# Fitting a helical minibinder to an Lcl C-terminal domain

This site on an Lcl C-terminal domain-containing protein from Pseudomonadota mixes charged side chains, aromatic rings and loop backbone. A binder has to cover the greasy surfaces while compensating any polar group it takes away from water. Ours is a minibinder of 65 residues.

Target sequence: MSRTCQTTVCCLLVLLPLSGNAQTCWIKTITATTPTARFTSFNNGTVLDKYTGLIWKKCSEGQQWNAASHTCHFFATAYNWQEALQQAQTVNSSTGFAGYKDWRVPNIKELNTLLEEQCEDPAINLTVFPTTPGKVFWSSSPHAGSGTNAWGVDFYYGYPSGQNPKDNYYTQVRLVRGGQ

Starting binder: MSKVDRDLKKKMQHYIDTYKDLKADGKADPYVVAMARQNLKNGYELYKEEGDDKEVEKKAKELLK

This is the structural model for those sequences.
Amino acid sequence: MSRTCQTTVCCLLVLLPLSGNAQTCWIKTITATTPTARFTSFNNGTVLDKYTGLIWKKCSEGQQWNAASHTCHFFATAYNWQEALQQAQTVNSSTGFAGYKDWRVPNIKELNTLLEEQCEDPAINLTVFPTTPGKVFWSSSPHAGSGTNAWGVDFYYGYPSGQNPKDNYYTQVRLVRGGQ
Amino acid sequence: MSKVDRDLKKKMQHYIDTYKDLKADGKADPYVVAMARQNLKNGYELYKEEGDDKEVEKKAKELLK
Repeated sequence: MSRTCQTTVCCLLVLLPLSGNAQTCWIKTITATTPTARFTSFNNGTVLDKYTGLIWKKCSEGQQWNAASHTCHFFATAYNWQEALQQAQTVNSSTGFAGYKDWRVPNIKELNTLLEEQCEDPAINLTVFPTTPGKVFWSSSPHAGSGTNAWGVDFYYGYPSGQNPKDNYYTQVRLVRGGQ
Repeated sequence: MSKVDRDLKKKMQHYIDTYKDLKADGKADPYVVAMARQNLKNGYELYKEEGDDKEVEKKAKELLK
């Protein structure tokens, strides 16, 4: 009689959170504005936008590029406007990124070029810009009609937004170089 | 015209065309029509400040009336 009835199968079924960005795209009704073919991605975590000549970091600030998997790890960091502008200087004053030390916060026109009008949540090409949160991102452009606001782009719904209080702490950053 | 200015104008024209086409399509999803109009409105607000083509700006303004 040998009934130790329990093989404790160590089920290491990690309950993965089923949280994913459920991007919504209207492929049949709205023309894509940032098709993947417009971009040349590099293994160093940068991407050339061939249409504008701008070079972008693929990850949002606060995330970490993984060259082996071509993904952006961790969470994007929220900044107020002064902190956003300082983040570019922080990246440049260390070893830089991808061999460059001339990163900057995009102006509103430059940031607007990344909007994918076909999609929302987020309104960006996720193949090119992996794991981009559906949040507002800062531009370097102050709002001409209001001294307490700066321009950003809402990548949740996909529109330029001029009414972002400079002291808010819920806005993200993507850095750019070139095109000047 | 810079490449970025060309993109801004192209996007403004895209908003105009998209809303006009969806509005004329009697079968378009009402959510998508409303989204296209909101994108036109928001794009127009930026274009007033940063755009360089007054005819495109005027088209957008008229379509929003």

All structures and binding outcomes here come from computational prediction, not from measurement. Each variant makes one swap in the running best and is compared with it.

## Helix 1 and helix 2 on either side of target Asn112

Problem: Binder Asp7, in helix 1, forms a salt bridge with target Arg38 and rests against Tyr51 and Thr113. Is predicted binding diminished in the p.Asp7Glu variant?

Solution: No; it is enhanced, and the swap is kept. Glu7 preserves those contacts and adds target Thr52, while binder Lys11 gains a salt bridge to target Glu117. The extra methylene probably lets the same charge sit more snugly.

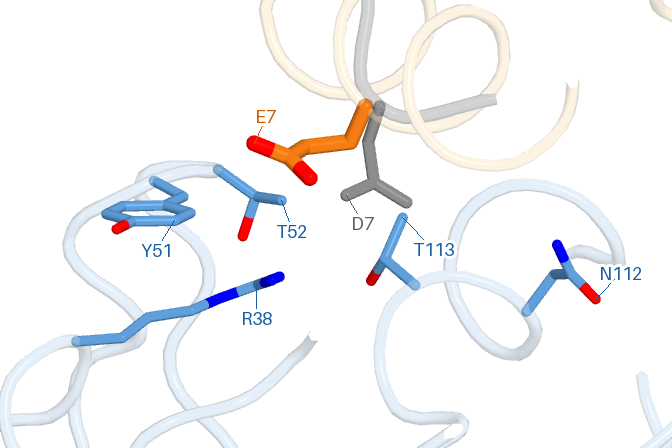
The p.Asp7Glu swap, with the old side chain gray, the new one orange, and target residues including Arg38, Tyr51 and Thr52 blue. Dashes in these pictures mark polar contacts in a single prediction; the discussion ignores those that don't recur across predictions.

Problem: Binder Leu46, in helix 2, lies against target Ile108, Asn112, Trp151 and Pro160. Is modelled binding worse or better with p.Leu46Gln?

Solution: Much worse, so leucine stays. Gln46 hydrogen-bonds to target Asn112 and still meets Pro160, but leaves Ile108 and Trp151. A polar bond seems poor compensation for that hydrophobic contact.

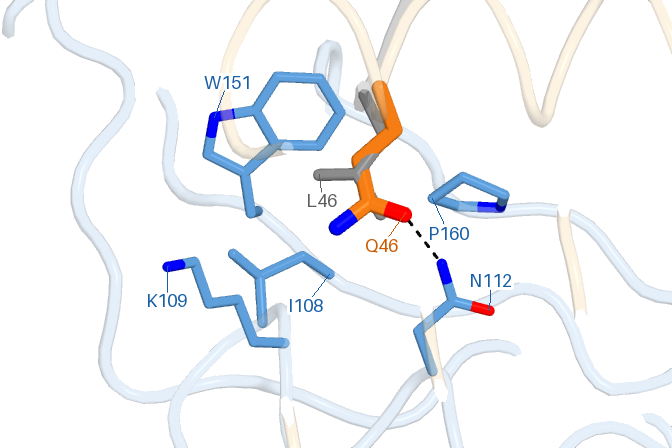
The p.Leu46Gln swap among target Ile108, Asn112, Trp151 and Pro160.

Problem: Binder Asn39, in helix 2, only grazes target Glu117, Tyr157 and Gly158. Is p.Asn39Met predicted to make the binder stickier?

Solution: No, about equally sticky, and the running best stands. Met39 brushes the same target residues plus Tyr159, apparently without finding a firm hold on these loops.

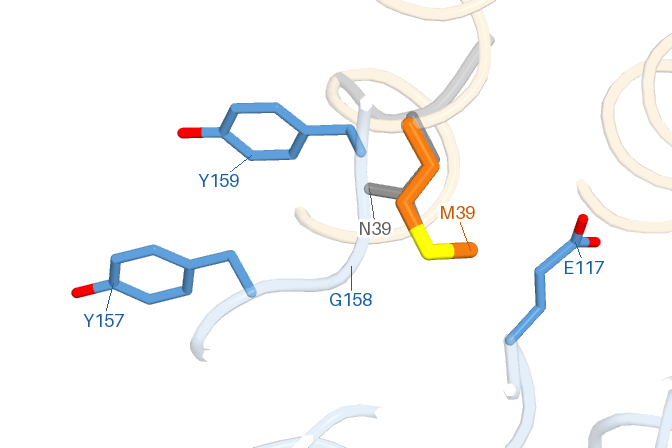
The p.Asn39Met swap beside target Glu117, Tyr157, Gly158 and Tyr159.

Problem: Binder Glu7 pairs with target Arg38 and touches Tyr51, Thr52 and Thr113. Is computed binding diminished in the p.Glu7Arg variant?

Solution: Yes, greatly diminished, so glutamate remains. The variant cannot be placed reliably on the target, leaving its contacts unknown. A likely cause is that a salt bridge gives way to repulsion from target Arg38.

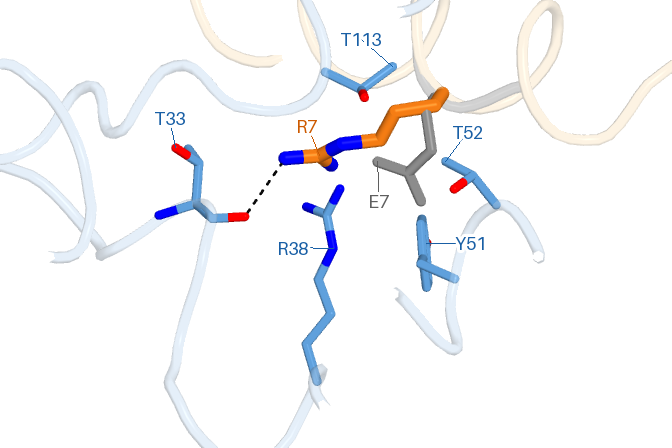
The p.Glu7Arg swap with target Arg38, Tyr51, Thr52 and Thr113.

## Along the contact faces of both helices

Problem: Binder Thr18, in helix 1, makes only glancing contact with target Ile30. Is predicted binding worse or better with p.Thr18Tyr?

Solution: Far worse, and the swap is dropped. Tyr18 finds no stable partner, binder Glu7 loses target Thr52 and Thr113, and binder His14 loses target Thr33. The bulky ring may disturb how the whole helix sits.

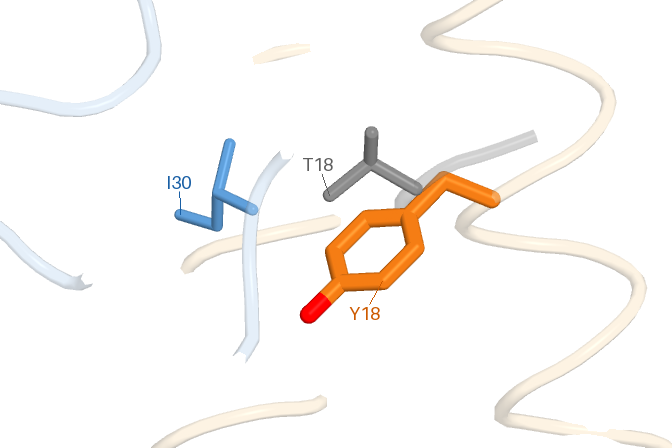
The p.Thr18Tyr swap near target Ile30.

Problem: Binder Gly43, in helix 2, has no consistent contact with the target. Is p.Gly43Arg expected to make the binder stickier?

Solution: No, much less sticky, so glycine stays. Arg43 hydrogen-bonds to the backbone of target Gly158 and touches Pro160, but binder Lys11 leaves target Asn112 and lies near the like-charged target Arg38. Accommodating a long side chain here may cost more than its contacts repay.

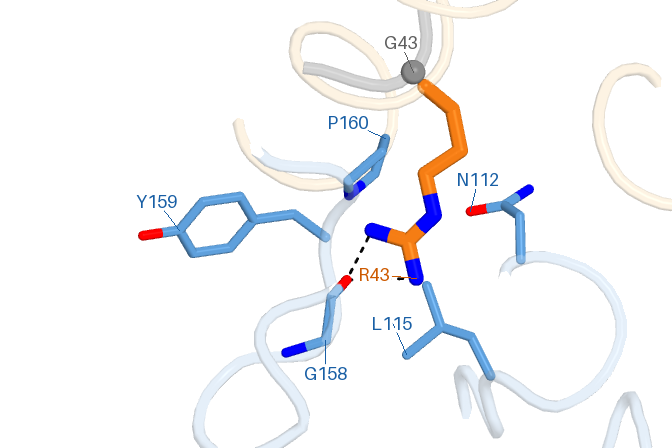
The p.Gly43Arg swap with target Asn112, Gly158 and Pro160.

Problem: Binder Leu8, in helix 1, leans on target Lys109. Is modelled binding diminished in the p.Leu8Phe variant?

Solution: No; it is enhanced, and Phe8 joins Glu7 in the running best. The ring spans target Lys109 and Asn112, plausibly covering that target helix more fully. Elsewhere, binder Lys11, Thr18 and Glu49 gain contacts with target Thr33, Ile30 and Ala144, respectively.

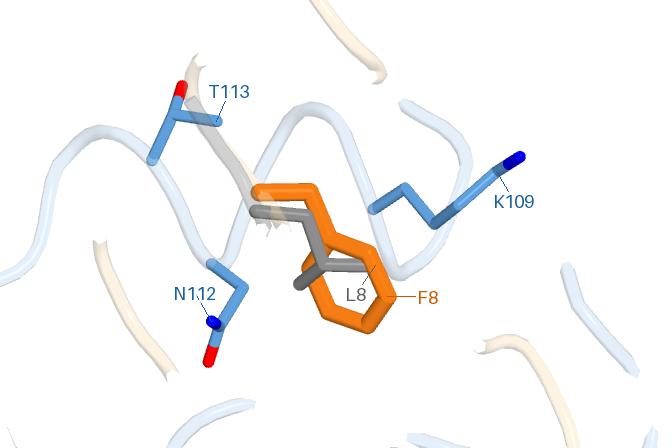
The p.Leu8Phe swap beside target Lys109, Asn112 and Thr113.

## Helix 2 and the target's aromatic loops

Problem: Binder Val32, in helix 2, sits against target Trp26. Is computed binding worse or better with p.Val32Leu?

Solution: Neither; it is about unchanged, and valine stays. Leu32 keeps target Trp26 and reaches Thr29, an addition that seems to count for little.

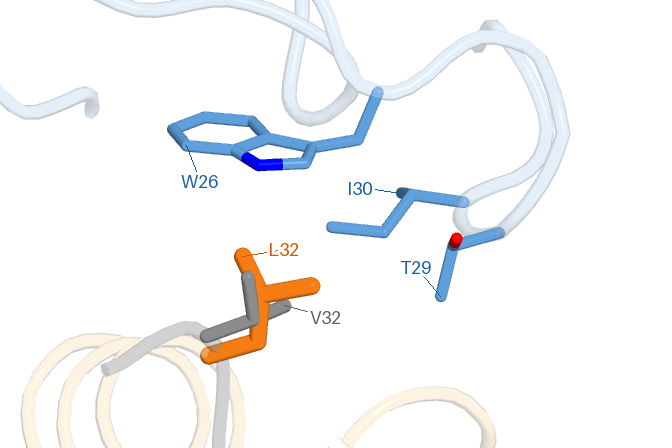
The p.Val32Leu swap near target Trp26, Thr29 and Ile30.

Problem: Binder Leu46 now nestles among target Ile108, Trp151 and Pro160. Is p.Leu46Tyr predicted to make the binder stickier?

Solution: No, far less sticky, so leucine is retained. Tyr46 keeps target Ile108 and Trp151 but loses Pro160. Binder Glu49 also loses its hydrogen bonds to target Ala144 and Trp151, and binder Glu50 parts from target Ile108. Taken with the glutamine variant, this suggests a patch suited to a nonpolar side chain of moderate size.

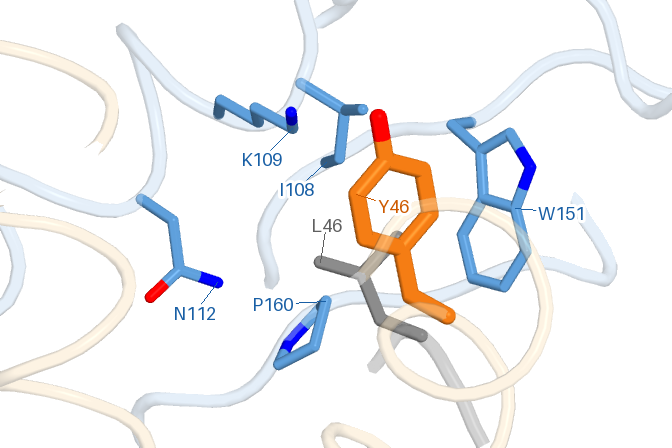
The p.Leu46Tyr swap among target Ile108, Trp151 and Pro160.

Problem: Binder Asn39 lies barely within reach of target Glu117, Tyr157, Gly158 and Tyr159. Is predicted binding diminished in the p.Asn39Arg variant?

Solution: No; it is enhanced, and Arg39 is carried forward. It hydrogen-bonds to the backbone of target Glu117, Cys119, Tyr157 and Gly158, and lies along Tyr159. Binder Gln38 and Asn42 also gain contacts with target Tyr159 and Pro160, respectively. Since methionine offers length without benefit, the gain probably comes from arginine's guanidinium group donating hydrogen bonds to backbone carbonyls.

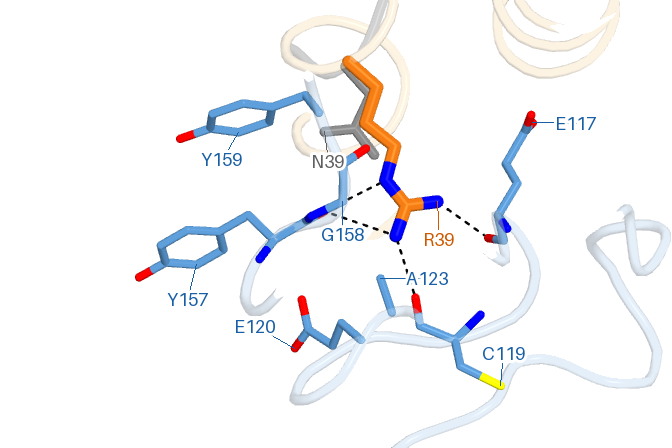
The p.Asn39Arg swap with target Glu117, Cys119, Tyr157, Gly158 and Tyr159.

Problem: Binder Glu45, in helix 2, just skims target Trp151. Is modelled binding worse or better with p.Glu45Pro?

Solution: Worse, and the swap is set aside. Pro45 skims the same ring, but binder Gln38 and Asn42 lose their hold on target Tyr159 and Pro160, respectively. Proline lacks the amide hydrogen that a helix uses, so it may distort the preceding turns.

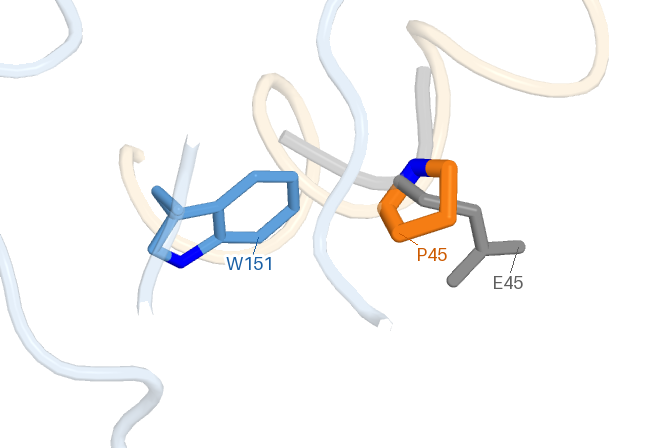
The p.Glu45Pro swap near target Trp151.

Problem: Binder Gln38, in helix 2, rests on target Tyr159. Is p.Gln38Asn expected to make the binder stickier?

Solution: No, about equally sticky, so glutamine remains. The shorter Asn38 hardly reaches target Tyr159, binder Arg39 loses that ring, and binder Asn42 loses its hydrogen bond to target Pro160. These contacts appear dispensable, so their loss alone may not explain the proline result.

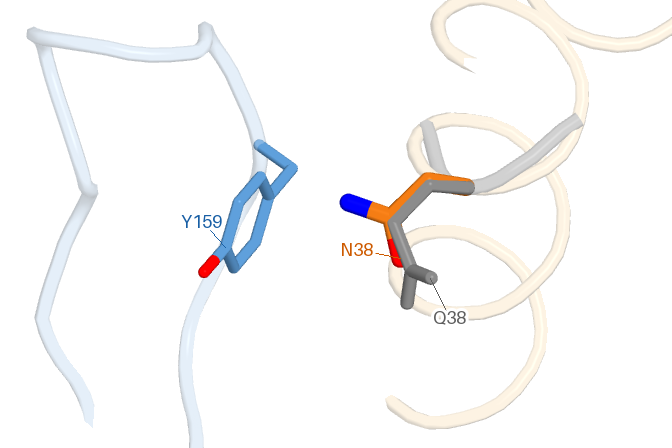
The p.Gln38Asn swap beside target Tyr159.

## The flanks near target Ile30 and Trp151

Problem: Binder His14, in helix 1, touches target Thr33. Is computed binding diminished in the p.His14Phe variant?

Solution: No, it is about the same, and histidine stays. Phe14 spreads over target Ile30, Thr31, Thr33 and Glu117, and binder Tyr15 and Arg39 gain polar links to that glutamate, while binder Thr18 loses target Ile30. The contacts do not explain why no benefit follows.

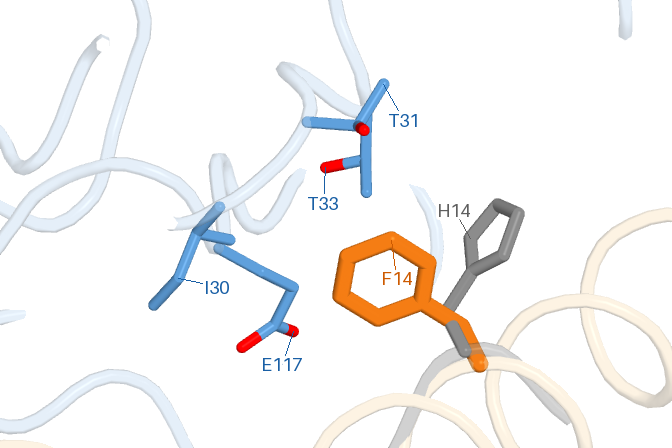
The p.His14Phe swap with target Ile30, Thr31, Thr33 and Glu117.

Problem: Binder Glu49, in helix 2, hydrogen-bonds to target Trp151 and the backbone of Ala144, lying against both. Is predicted binding worse or better with p.Glu49Asn?

Solution: Neither; it is essentially unchanged, and glutamate is retained. Asn49 gives up those bonds and only brushes target Trp151. Perhaps water satisfies these polar groups nearly as well.

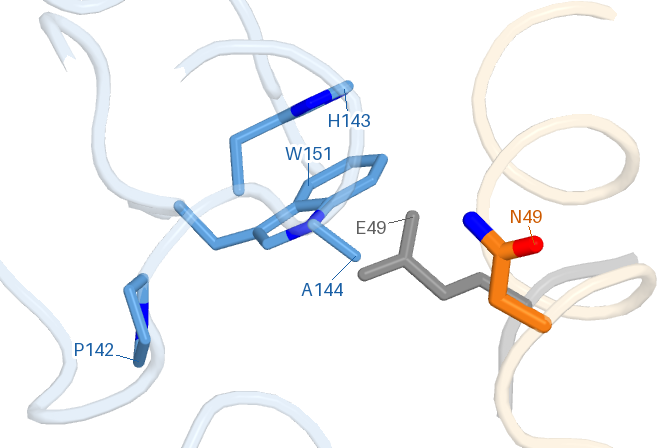
The p.Glu49Asn swap near target Ala144 and Trp151.

Problem: Binder Val32 still leans on target Trp26. Is p.Val32Ile predicted to make the binder stickier?

Solution: No, about equally sticky, and the running best stands. Ile32 touches target Thr29 and Ile30 as well as Trp26. As with leucine, extra hydrocarbon seems to add little.

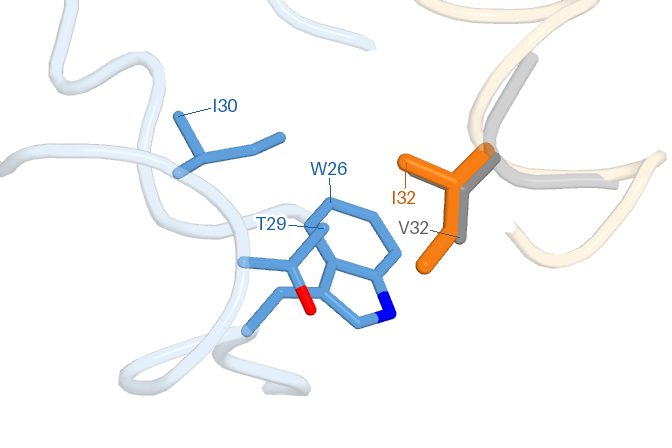
The p.Val32Ile swap beside target Trp26, Thr29 and Ile30.

Problem: The p.Val32Arg swap puts a charged side chain where the binder's valine meets target Trp26. Is modelled binding diminished in this variant?

Solution: No, it is undiminished but no better, so valine stays. Arg32 lies against target Trp26 and Ile30 and hydrogen-bonds to Thr29, while binder Met35 moves from target Trp26 to Tyr157. Every residue tried at position 32 reaches the tryptophan, which may be all that is needed.

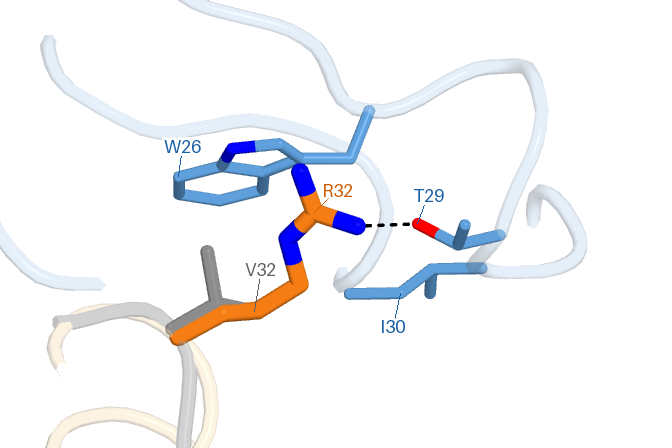
The p.Val32Arg swap with target Trp26, Thr29 and Ile30.

## The whole interface

The overall best design carries p.Asp7Glu, p.Leu8Phe and p.Asn39Arg. It is predicted to bind far better than the starting binder, and its interface is modelled with confidence.

Final binder: MSKVDREFKKKMQHYIDTYKDLKADGKADPYVVAMARQRLKNGYELYKEEGDDKEVEKKAKELLK

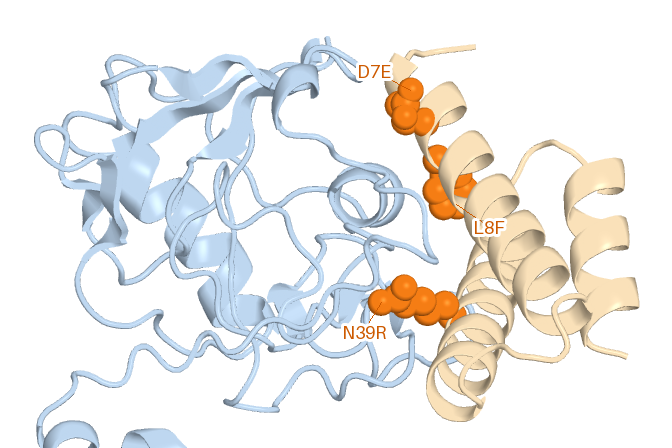
The final complex, with the target pale blue, the binder pale orange, and side chains that differ from the start as orange spheres.

On binder helix 1, the predictions favor glutamate at position 7 to pair with target Arg38, and phenylalanine at 8 to cover target Lys109 and Asn112. On helix 2, they favor a long hydrogen-bond donor, arginine, at 39 to bridge the target backbone around Glu117 and Gly158. At 46 they favor a medium-sized hydrophobe, leucine, against target Ile108, Trp151 and Pro160.

Binder positions 14, 32, 38 and 49 tolerate the swaps tried, even as contacts come and go. The predictions argue against a positive charge at binder position 7, glutamine or tyrosine at 46, proline within the helix at 45, and bulky replacements for small residues, namely tyrosine at 18 and arginine at 43.